# Seventeen steps with a minibinder against an Hsp20 family protein

The target was a bacterial Hsp20/alpha crystallin family protein.

Target sequence: MEIERWDIFKEITMIHDEVDRIFQNFFKRITVSRIDEETPSFTPPANIIDEGEKLVVQIALPGVKKEDIDLSLQDRTLIIRGMRVGRSDKPHYQQEWQYGSFEREIIIPVAIKDDDIRADYTDGILTIIVSKSDS

Starting minibinder: SSEEFLESNERSFDQYFRLLNGYLGDPRVQEFLRLAWRMNKLIKYIVENRGRDTREELAELRELLARYREVAAQ

A model of the two together, with the target as the first chain:
């Protein structure tokens, strides 16, 4: 039987509401338990490269899965958010890079065409290419 | 409208991440947020592609939701 468009959107809305309800209950439980360990978000390193007609932004995200990266653009600010999943099942003898959430905001220093943005994620490097605007 | 839904959905995810960020030392919190993040991306994809066949994405979303319930119950 074919699923109608209305049925899919209704299901998505119901799933969203359930996700939020489960979050609220989980959050109450966590805050009541007073788990005191704090893991701050980290800021991945970035390069901003002038390639003439284009601006190239590189974000170093080794060990991050593509599906765990979120990229958005607001008012010339490039926002990269996501999560690097740690090996929490094993103790570390040495740990020099952080696991957990990350966020990087990059203020683009030139005028850009915000409808001409491309992104590639290869070898743990997120590469964002934006065309500069002429006026 | 679907645009209003997507904006509201994005704000919900931002809130989840910000509120639990201080508790990432708990492995349950890490997995919970990872599942929430992945579900959010699928929700956006399905809504943005309503005119296409998204049955596989919806099936994956249902699987993630089941795991999300389990992690939250721990």
């Amino acid at each position: 039987m074919e699923i109608e468009r209305w049925d899919i959107f209704k299901e998505i809305t119901m799933i969203h509401d359930e996700v939020d309800r489960i979050f609220q209950n989980f959050f109450k439980r966590i805050t009541v338990s007073r788990i005191d360990e704090e893991t701050p978000s980290f800021t991945p390193p970035a390069n901003i490269i002038d390639e003439g007609e284009k601006l190239v932004v590189q974000i170093a995200l080794p060990g991050v899965k593509k599906e765990d990266i979120d990229l958005s653009l607001q008012d010339r600010t490039l926002i990269i958010r996501g999560m690097r999943v740690g090996r929490s099942d094993k103790p570390h003898y040495q740990q020099e890079w952080q696991y957990g959430s990350f966020e990087r905001e990059i203020i683009i220093p030139v005028a850009i065409k915000d409808d001409d943005i491309r992104a590639d994620y290869t070898d743990g490097i997120l590469t964002i290419i934006v065309s500069k605007s002429d006026s | 409208s679907s645009e209003e839904f997507l904006e509201s959905n994005e704000r919900s995810f931002d809130q989840y991440f910000r509120l639990l960020n201080g508790y990432l030392g708990d492995p349950r919190v890490q997995e919970f947020l990872r599942l929430a993040w992945r579900m959010n991306k699928l929700i956006k994809y399905i809504v943005e592609n309503r005119g296409r066949d998204t049955r596989e994405e919806l099936a994956e979303l249902r699987e993630l939701l089941a795991r999300y319930r389990e992690v939250a119950a721990q």

All structures and outcomes here are model predictions, and none was checked by experiment.

## Step 1: S8R/W37F/N40S/R50L

S8R/W37F/N40S/R50L, applied to the starting design, yielded a tighter predicted binder. On binder helix 2, Trp37 had made no steady contact, whereas the smaller Phe37 settled against the target's Asp68, Ile69, Asp70 and Gly82. On helix 1, Arg8 reached the target's His16 and Asp17, which Ser8 had not.

In a binder loop, Arg50 had only grazed the target's Arg5, but Leu50 packed against it and the hydrophobic Ile8 and Phe9. Binder position 40 stayed out of steady contact. No single mutation could take the credit, and all four were carried forward as the parent, the design to beat.

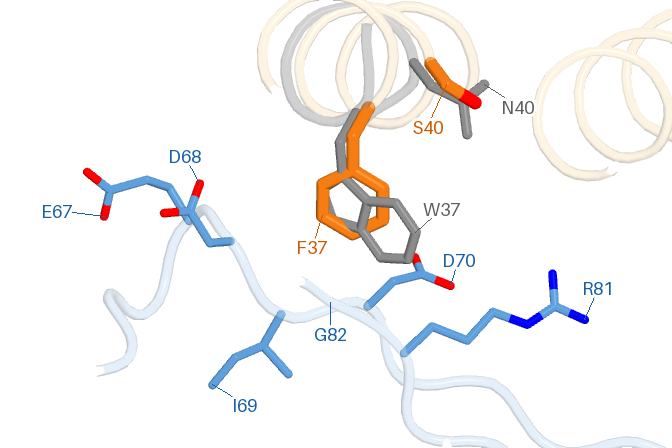
W37F and N40S with target residues including Asp68, Ile69, Asp70 and Gly82, showing old side chains in gray, new ones in orange and the target's in blue. Dashes in these pictures mark polar contacts in a single prediction; the description keeps to bonds found in a majority of the models.

## Step 2: L33Q

With L33Q applied, the predicted hold on the target strengthened greatly. Leucine and glutamine both packed against the target's Met83 from this helix 2 position. Elsewhere, binder Phe13 gained contact with target Val19, and binder Asn9 replaced Ser12 in hydrogen bonding to target His16. These small changes did not explain so large a gain. The variant became the new parent.

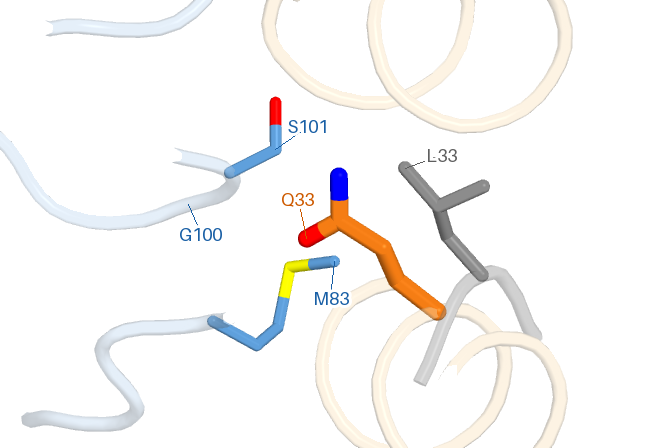
L33Q beside the target's Met83, Gly100 and Ser101.

## Step 3: F5Q/S12N/L19N/K44Y

F5Q/S12N/L19N/K44Y, compared with the parent, was predicted to reduce affinity sharply. The model could not place the variant with confidence. In the parent, Phe5 had covered the target's Phe9, Ile12, Thr13 and His16, Leu19 had touched its Phe23 and Phe27, and Lys44 had paired with its Asp70. Binder Ser12 had little contact to lose. Turning two hydrophobic contacts polar while removing a salt bridge was probably too much, and the parent was kept.

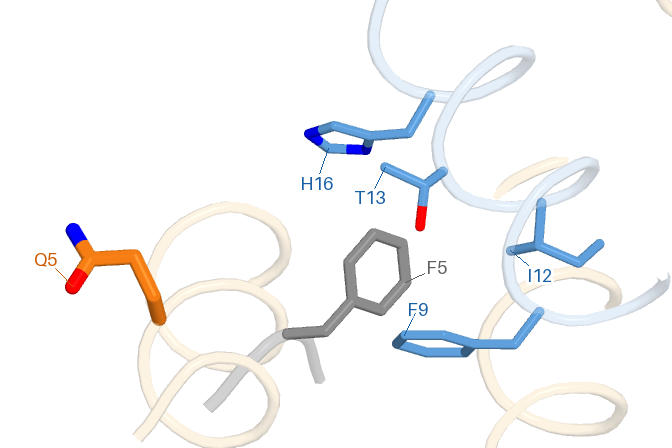
F5Q, with the variant laid onto the parent's pose, near the target's Phe9, Ile12, Thr13 and His16.

## Step 4: F37I

When F37I was made, predicted recognition of the target deteriorated badly. Binder Phe37 had lain across the target strands, touching Asp68 to Asp70 and Arg81 to Met83. Ile37 made no steady contact, and the pose shifted. Since tryptophan had also failed to engage in the starting design, the site seemed to suit a flat ring of phenylalanine's size. Phe37 stayed.

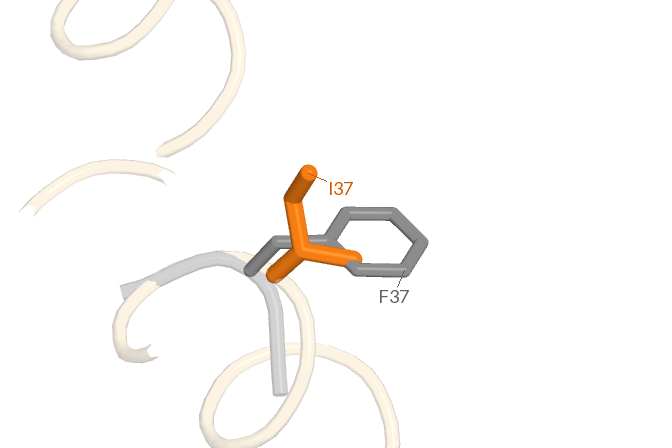
F37I, with the old binder laid onto the new pose and no target residue close enough to draw.

## Step 5: L24Y

By the model's reckoning, the L24Y variant was a much weaker binder than the parent. From the loop after helix 1, Leu24 had packed on the target's Tyr99 and made a backbone hydrogen bond to its Ser88. Tyrosine kept both and added contacts with target Gly100 and the Arg84 backbone. The contacts offered no clear reason for the drop, and the mutation was discarded.

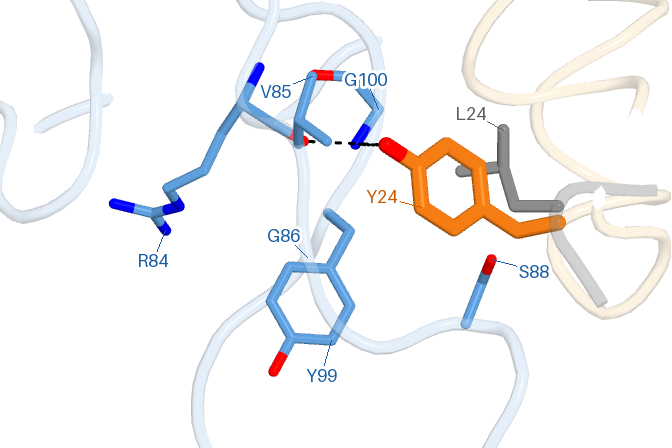
L24Y among the target's Arg84, Ser88, Tyr99 and Gly100.

## Step 6: F17M/L20K/I43T/L65K

F17M/L20K/I43T/L65K yielded a far looser predicted binder. Binder Met17 kept the phenylalanine's contacts, but position 20 left the target's Phe23 for Glu37, and position 43 left its Ile12 for His16. On binder helix 3, Lys65 still touched target Ile15 and added a salt bridge to Glu18. The new polar contacts apparently could not repay the lost hydrophobic packing, and the set was dropped.

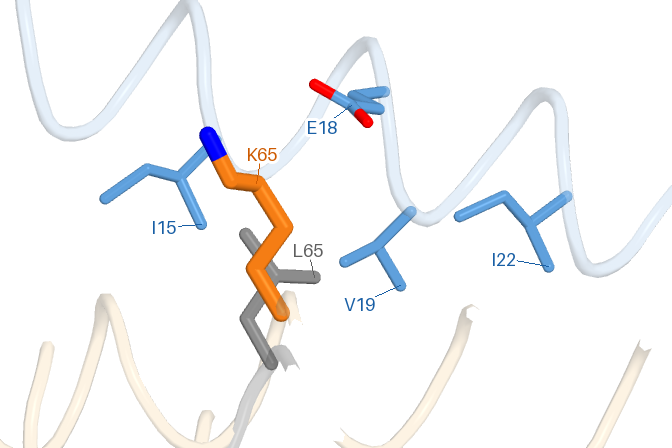
L65K next to the target's Ile15, Glu18, Val19 and Ile22.

## Step 7: E10K

With E10K applied, modelled binding persisted essentially unchanged. On binder helix 1, Glu10 had formed a salt bridge with the target's Arg81, and lysine put a like charge there instead. The bridge seemed dispensable, perhaps because binder Asp14 also paired with that arginine. With nothing gained, the parent stood.

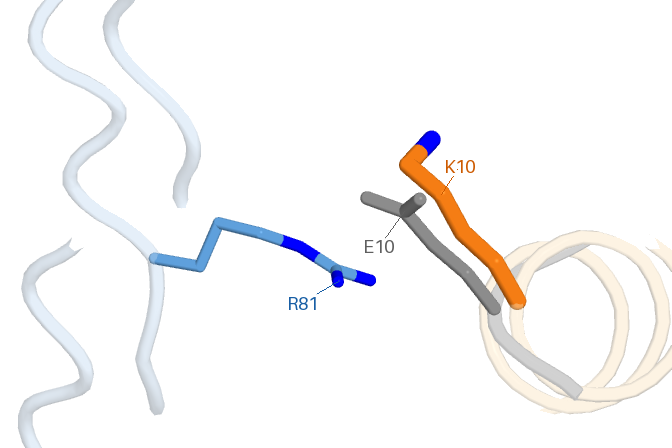
E10K beside the target's Arg81.

## Step 8: A73P

A73P, compared with the parent, was predicted to reduce affinity. Near the end of binder helix 3, Ala73 had only brushed the target's Arg29. Proline packed on target Phe26, but neighboring Ala72 lost its backbone hydrogen bond to that arginine. Proline lacks a backbone NH and may have distorted the last turn, so alanine remained.

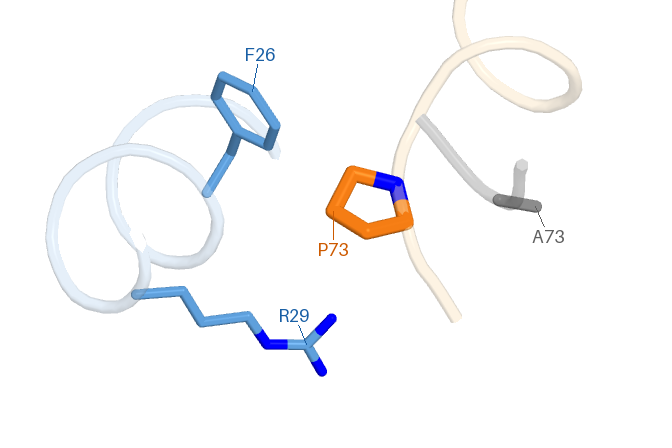
A73P near the target's Phe26 and Arg29.

## Step 9: F5Y/F32R/K44M/A72K

When F5Y/F32R/K44M/A72K was made, predicted recognition deteriorated severely. No reliable pose emerged. Binder Phe32 had nestled against the target's Ile22, Phe23 and Phe26, and Ala72 had also touched Phe26, so two charges were introduced at an oily patch. Binder Phe5 gained a hydroxyl, and Lys44 gave up the charge that had paired with target Asp70. Any of these could have contributed, and none was kept.

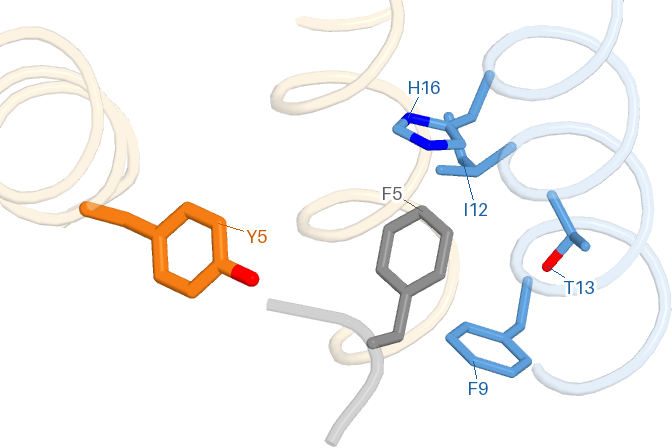
F5Y, with the variant laid onto the parent's pose, beside the target's Phe9, Ile12, Thr13 and His16.

## Step 10: P27R

By the model's reckoning, the P27R variant was a weaker binder than the parent. Pro27, in the loop before binder helix 2, had rested against the target's Asp89. Arginine kept that contact and added a salt bridge. Proline's rigidity may have been worth more than the charge pair, and it was retained.

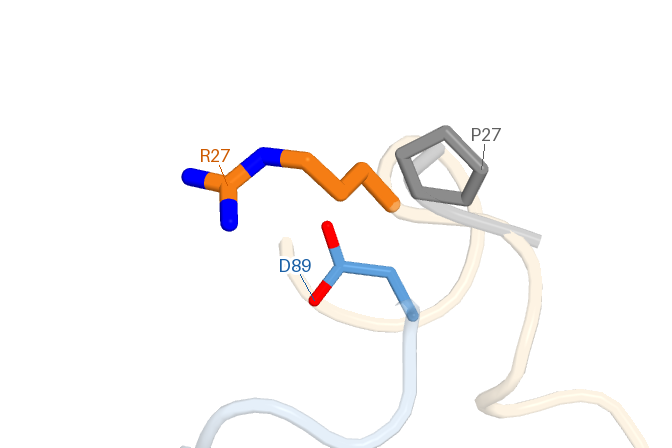
P27R beside the target's Asp89.

## Step 11: Y16R

Y16R yielded a much looser predicted binder. On binder helix 1, Tyr16 had hydrogen bonded to the target's Asp20 while packing against both it and Phe23. Arginine made a salt bridge to the aspartate and still touched the phenylalanine, but binder Phe17 and Phe37 lost contact with target Met83. The ring probably seated the helix better than a flexible chain could, so Tyr16 stayed.

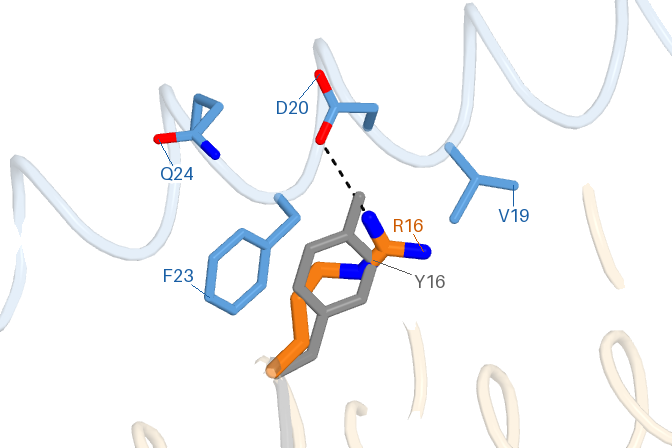
Y16R with the target's Val19, Asp20, Phe23 and Gln24.

## Step 12: F17Y/L20S/Q33N/I46N

With F17Y/L20S/Q33N/I46N applied, the predicted hold on the target weakened. Binder Tyr17 and Asn33 still met the target's Met83, and Asn46 still met its Ile12, though now with a polar side chain. Binder Ser20 lost the leucine's packing on target Phe23 and only skimmed Phe27. Reduced hydrophobic coverage was a plausible cause, although no mutation was isolated. The parent was unchanged.

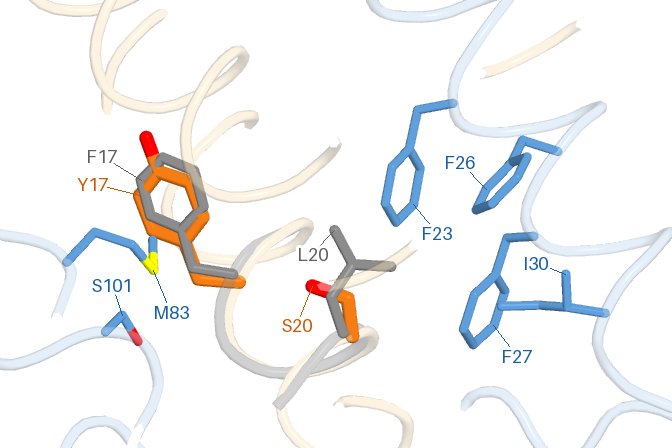
F17Y and L20S with target residues including Phe23, Phe27, Met83 and Ser101.

## Step 13: R38F

R38F, compared with the parent, was predicted to cut affinity steeply. From binder helix 2, Arg38 had formed a salt bridge with the target's Asp68, while phenylalanine found no steady partner. This acidic spot appeared to call for a positive charge, and the arginine was kept.

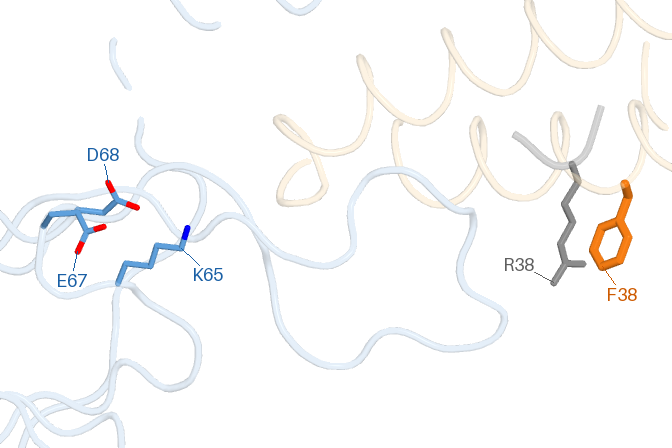
R38F near the target's Lys65, Glu67 and Asp68.

## Step 14: D26S

When D26S was made, predicted recognition deteriorated markedly. Binder Asp26 had scarcely reached the target's Ile30, and serine made no steady contact, so direct interactions explained little. Aspartate may have shaped the loop between helices 1 and 2, since binder Phe17 also lost its hold on target Met83 and Ser101. The mutation was not adopted.

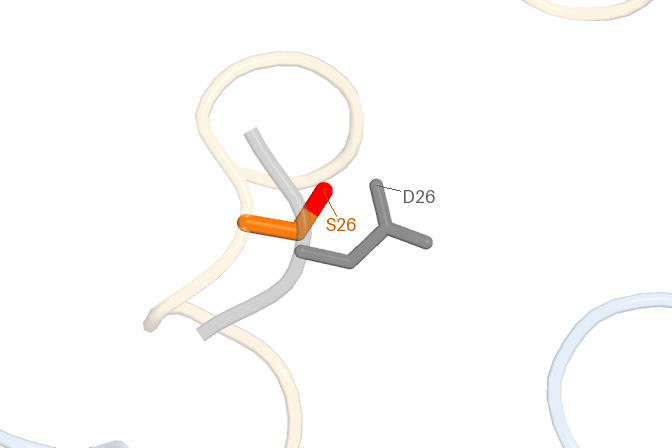
D26S, with the old binder laid onto the new pose and no target residue near enough to show.

## Step 15: L19E

By the model's reckoning, the L19E variant was a far weaker binder than the parent. On helix 1, Leu19 had packed against the target's Phe23, Phe27 and Glu38. Glutamate kept only the two rings. Placing a negative charge against hydrophobic surface, with an acidic residue nearby, was probably costly, and leucine stayed.

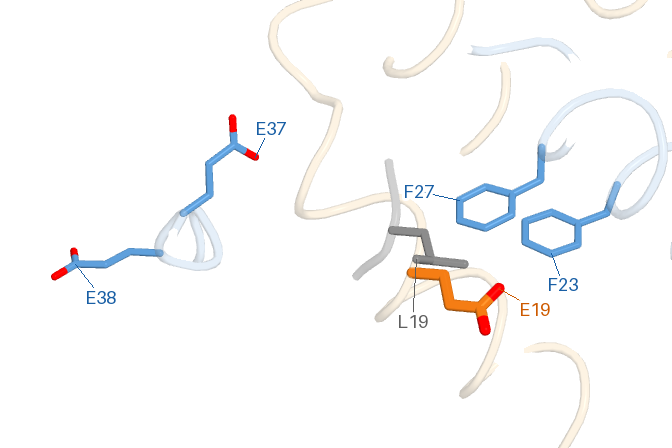
L19E among the target's Phe23, Phe27, Glu37 and Glu38.

## Step 16: Y23E

Y23E yielded a much looser predicted binder. Tyr23, in the binder loop after helix 1, had spanned the target's Phe27, Ile30, Thr31 and Arg34. Glutamate reached only Ile30, suggesting that this broad patch needed the ring's surface. The parent carried on.

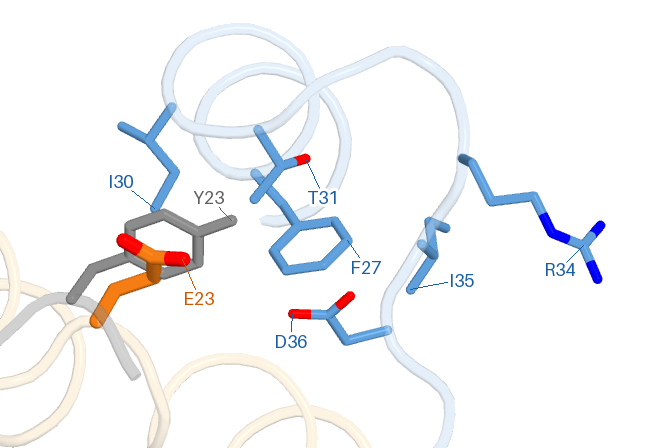
Y23E with target residues including Phe27, Ile30, Thr31 and Arg34.

## Step 17: D14K/F37Y/I43D/L65K

With D14K/F37Y/I43D/L65K applied, modelled binding weakened drastically. The variant had no trustworthy pose. Binder Asp14 had paired with the target's Arg81, while Ile43 and Leu65 had covered its Ile12 and Ile15. The mutations reversed that first charge, made two hydrophobic residues charged and added a hydroxyl to the closely packed binder Phe37. Their effects could not be separated, and the set was rejected.

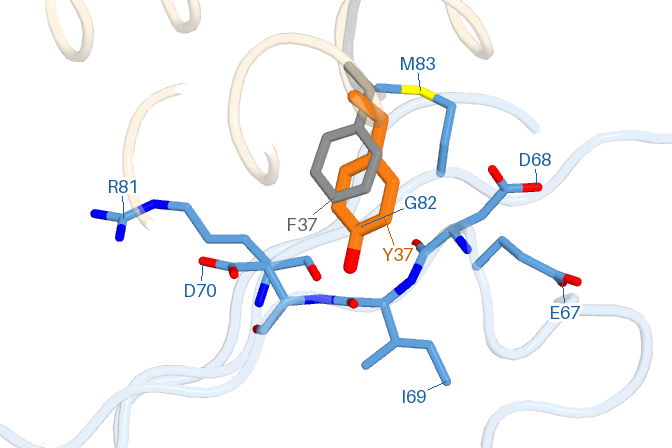
F37Y, with the variant laid onto the parent's pose, near the target's Asp68 to Asp70 and Arg81 to Met83.

## What this target wants from a binder

The best design came from step 2 and carried S8R/L33Q/W37F/N40S/R50L. It had a confidently modelled interface and was predicted to bind far better than the starting design.

Final sequence: SSEEFLERNERSFDQYFRLLNGYLGDPRVQEFQRLAFRMSKLIKYIVENLGRDTREELAELRELLARYREVAAQ

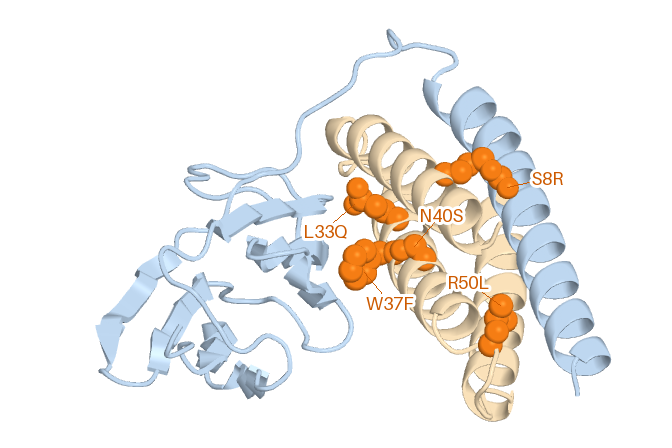
The final complex, with the target in pale blue, the binder in pale orange and side chains that differ from the start as orange spheres.

The predictions favored hydrophobic coverage of the target's helical surface from Phe9 to Ile30. Single mutations supported tyrosine at binder positions 16 and 23 and leucine at 19. Binder Phe5, Leu20, Phe32, Ile43, Ile46 and Leu65 also covered this surface, but were changed only in groups.

At the target's strands, the model favored phenylalanine at binder position 37, arginine at 38 facing target Asp68, and glutamine over leucine at 33 beside target Met83. It also preferred Leu24, Asp26 and Pro27 in the binder's first loop and Ala73 near its end, possibly for their effects on shape.

The predictions argued against putting charges on the hydrophobic face or giving up a ring or proline to gain a salt bridge. Charge pairs varied in worth: the one at binder position 38 appeared important, while the one at 10 could go with little predicted effect.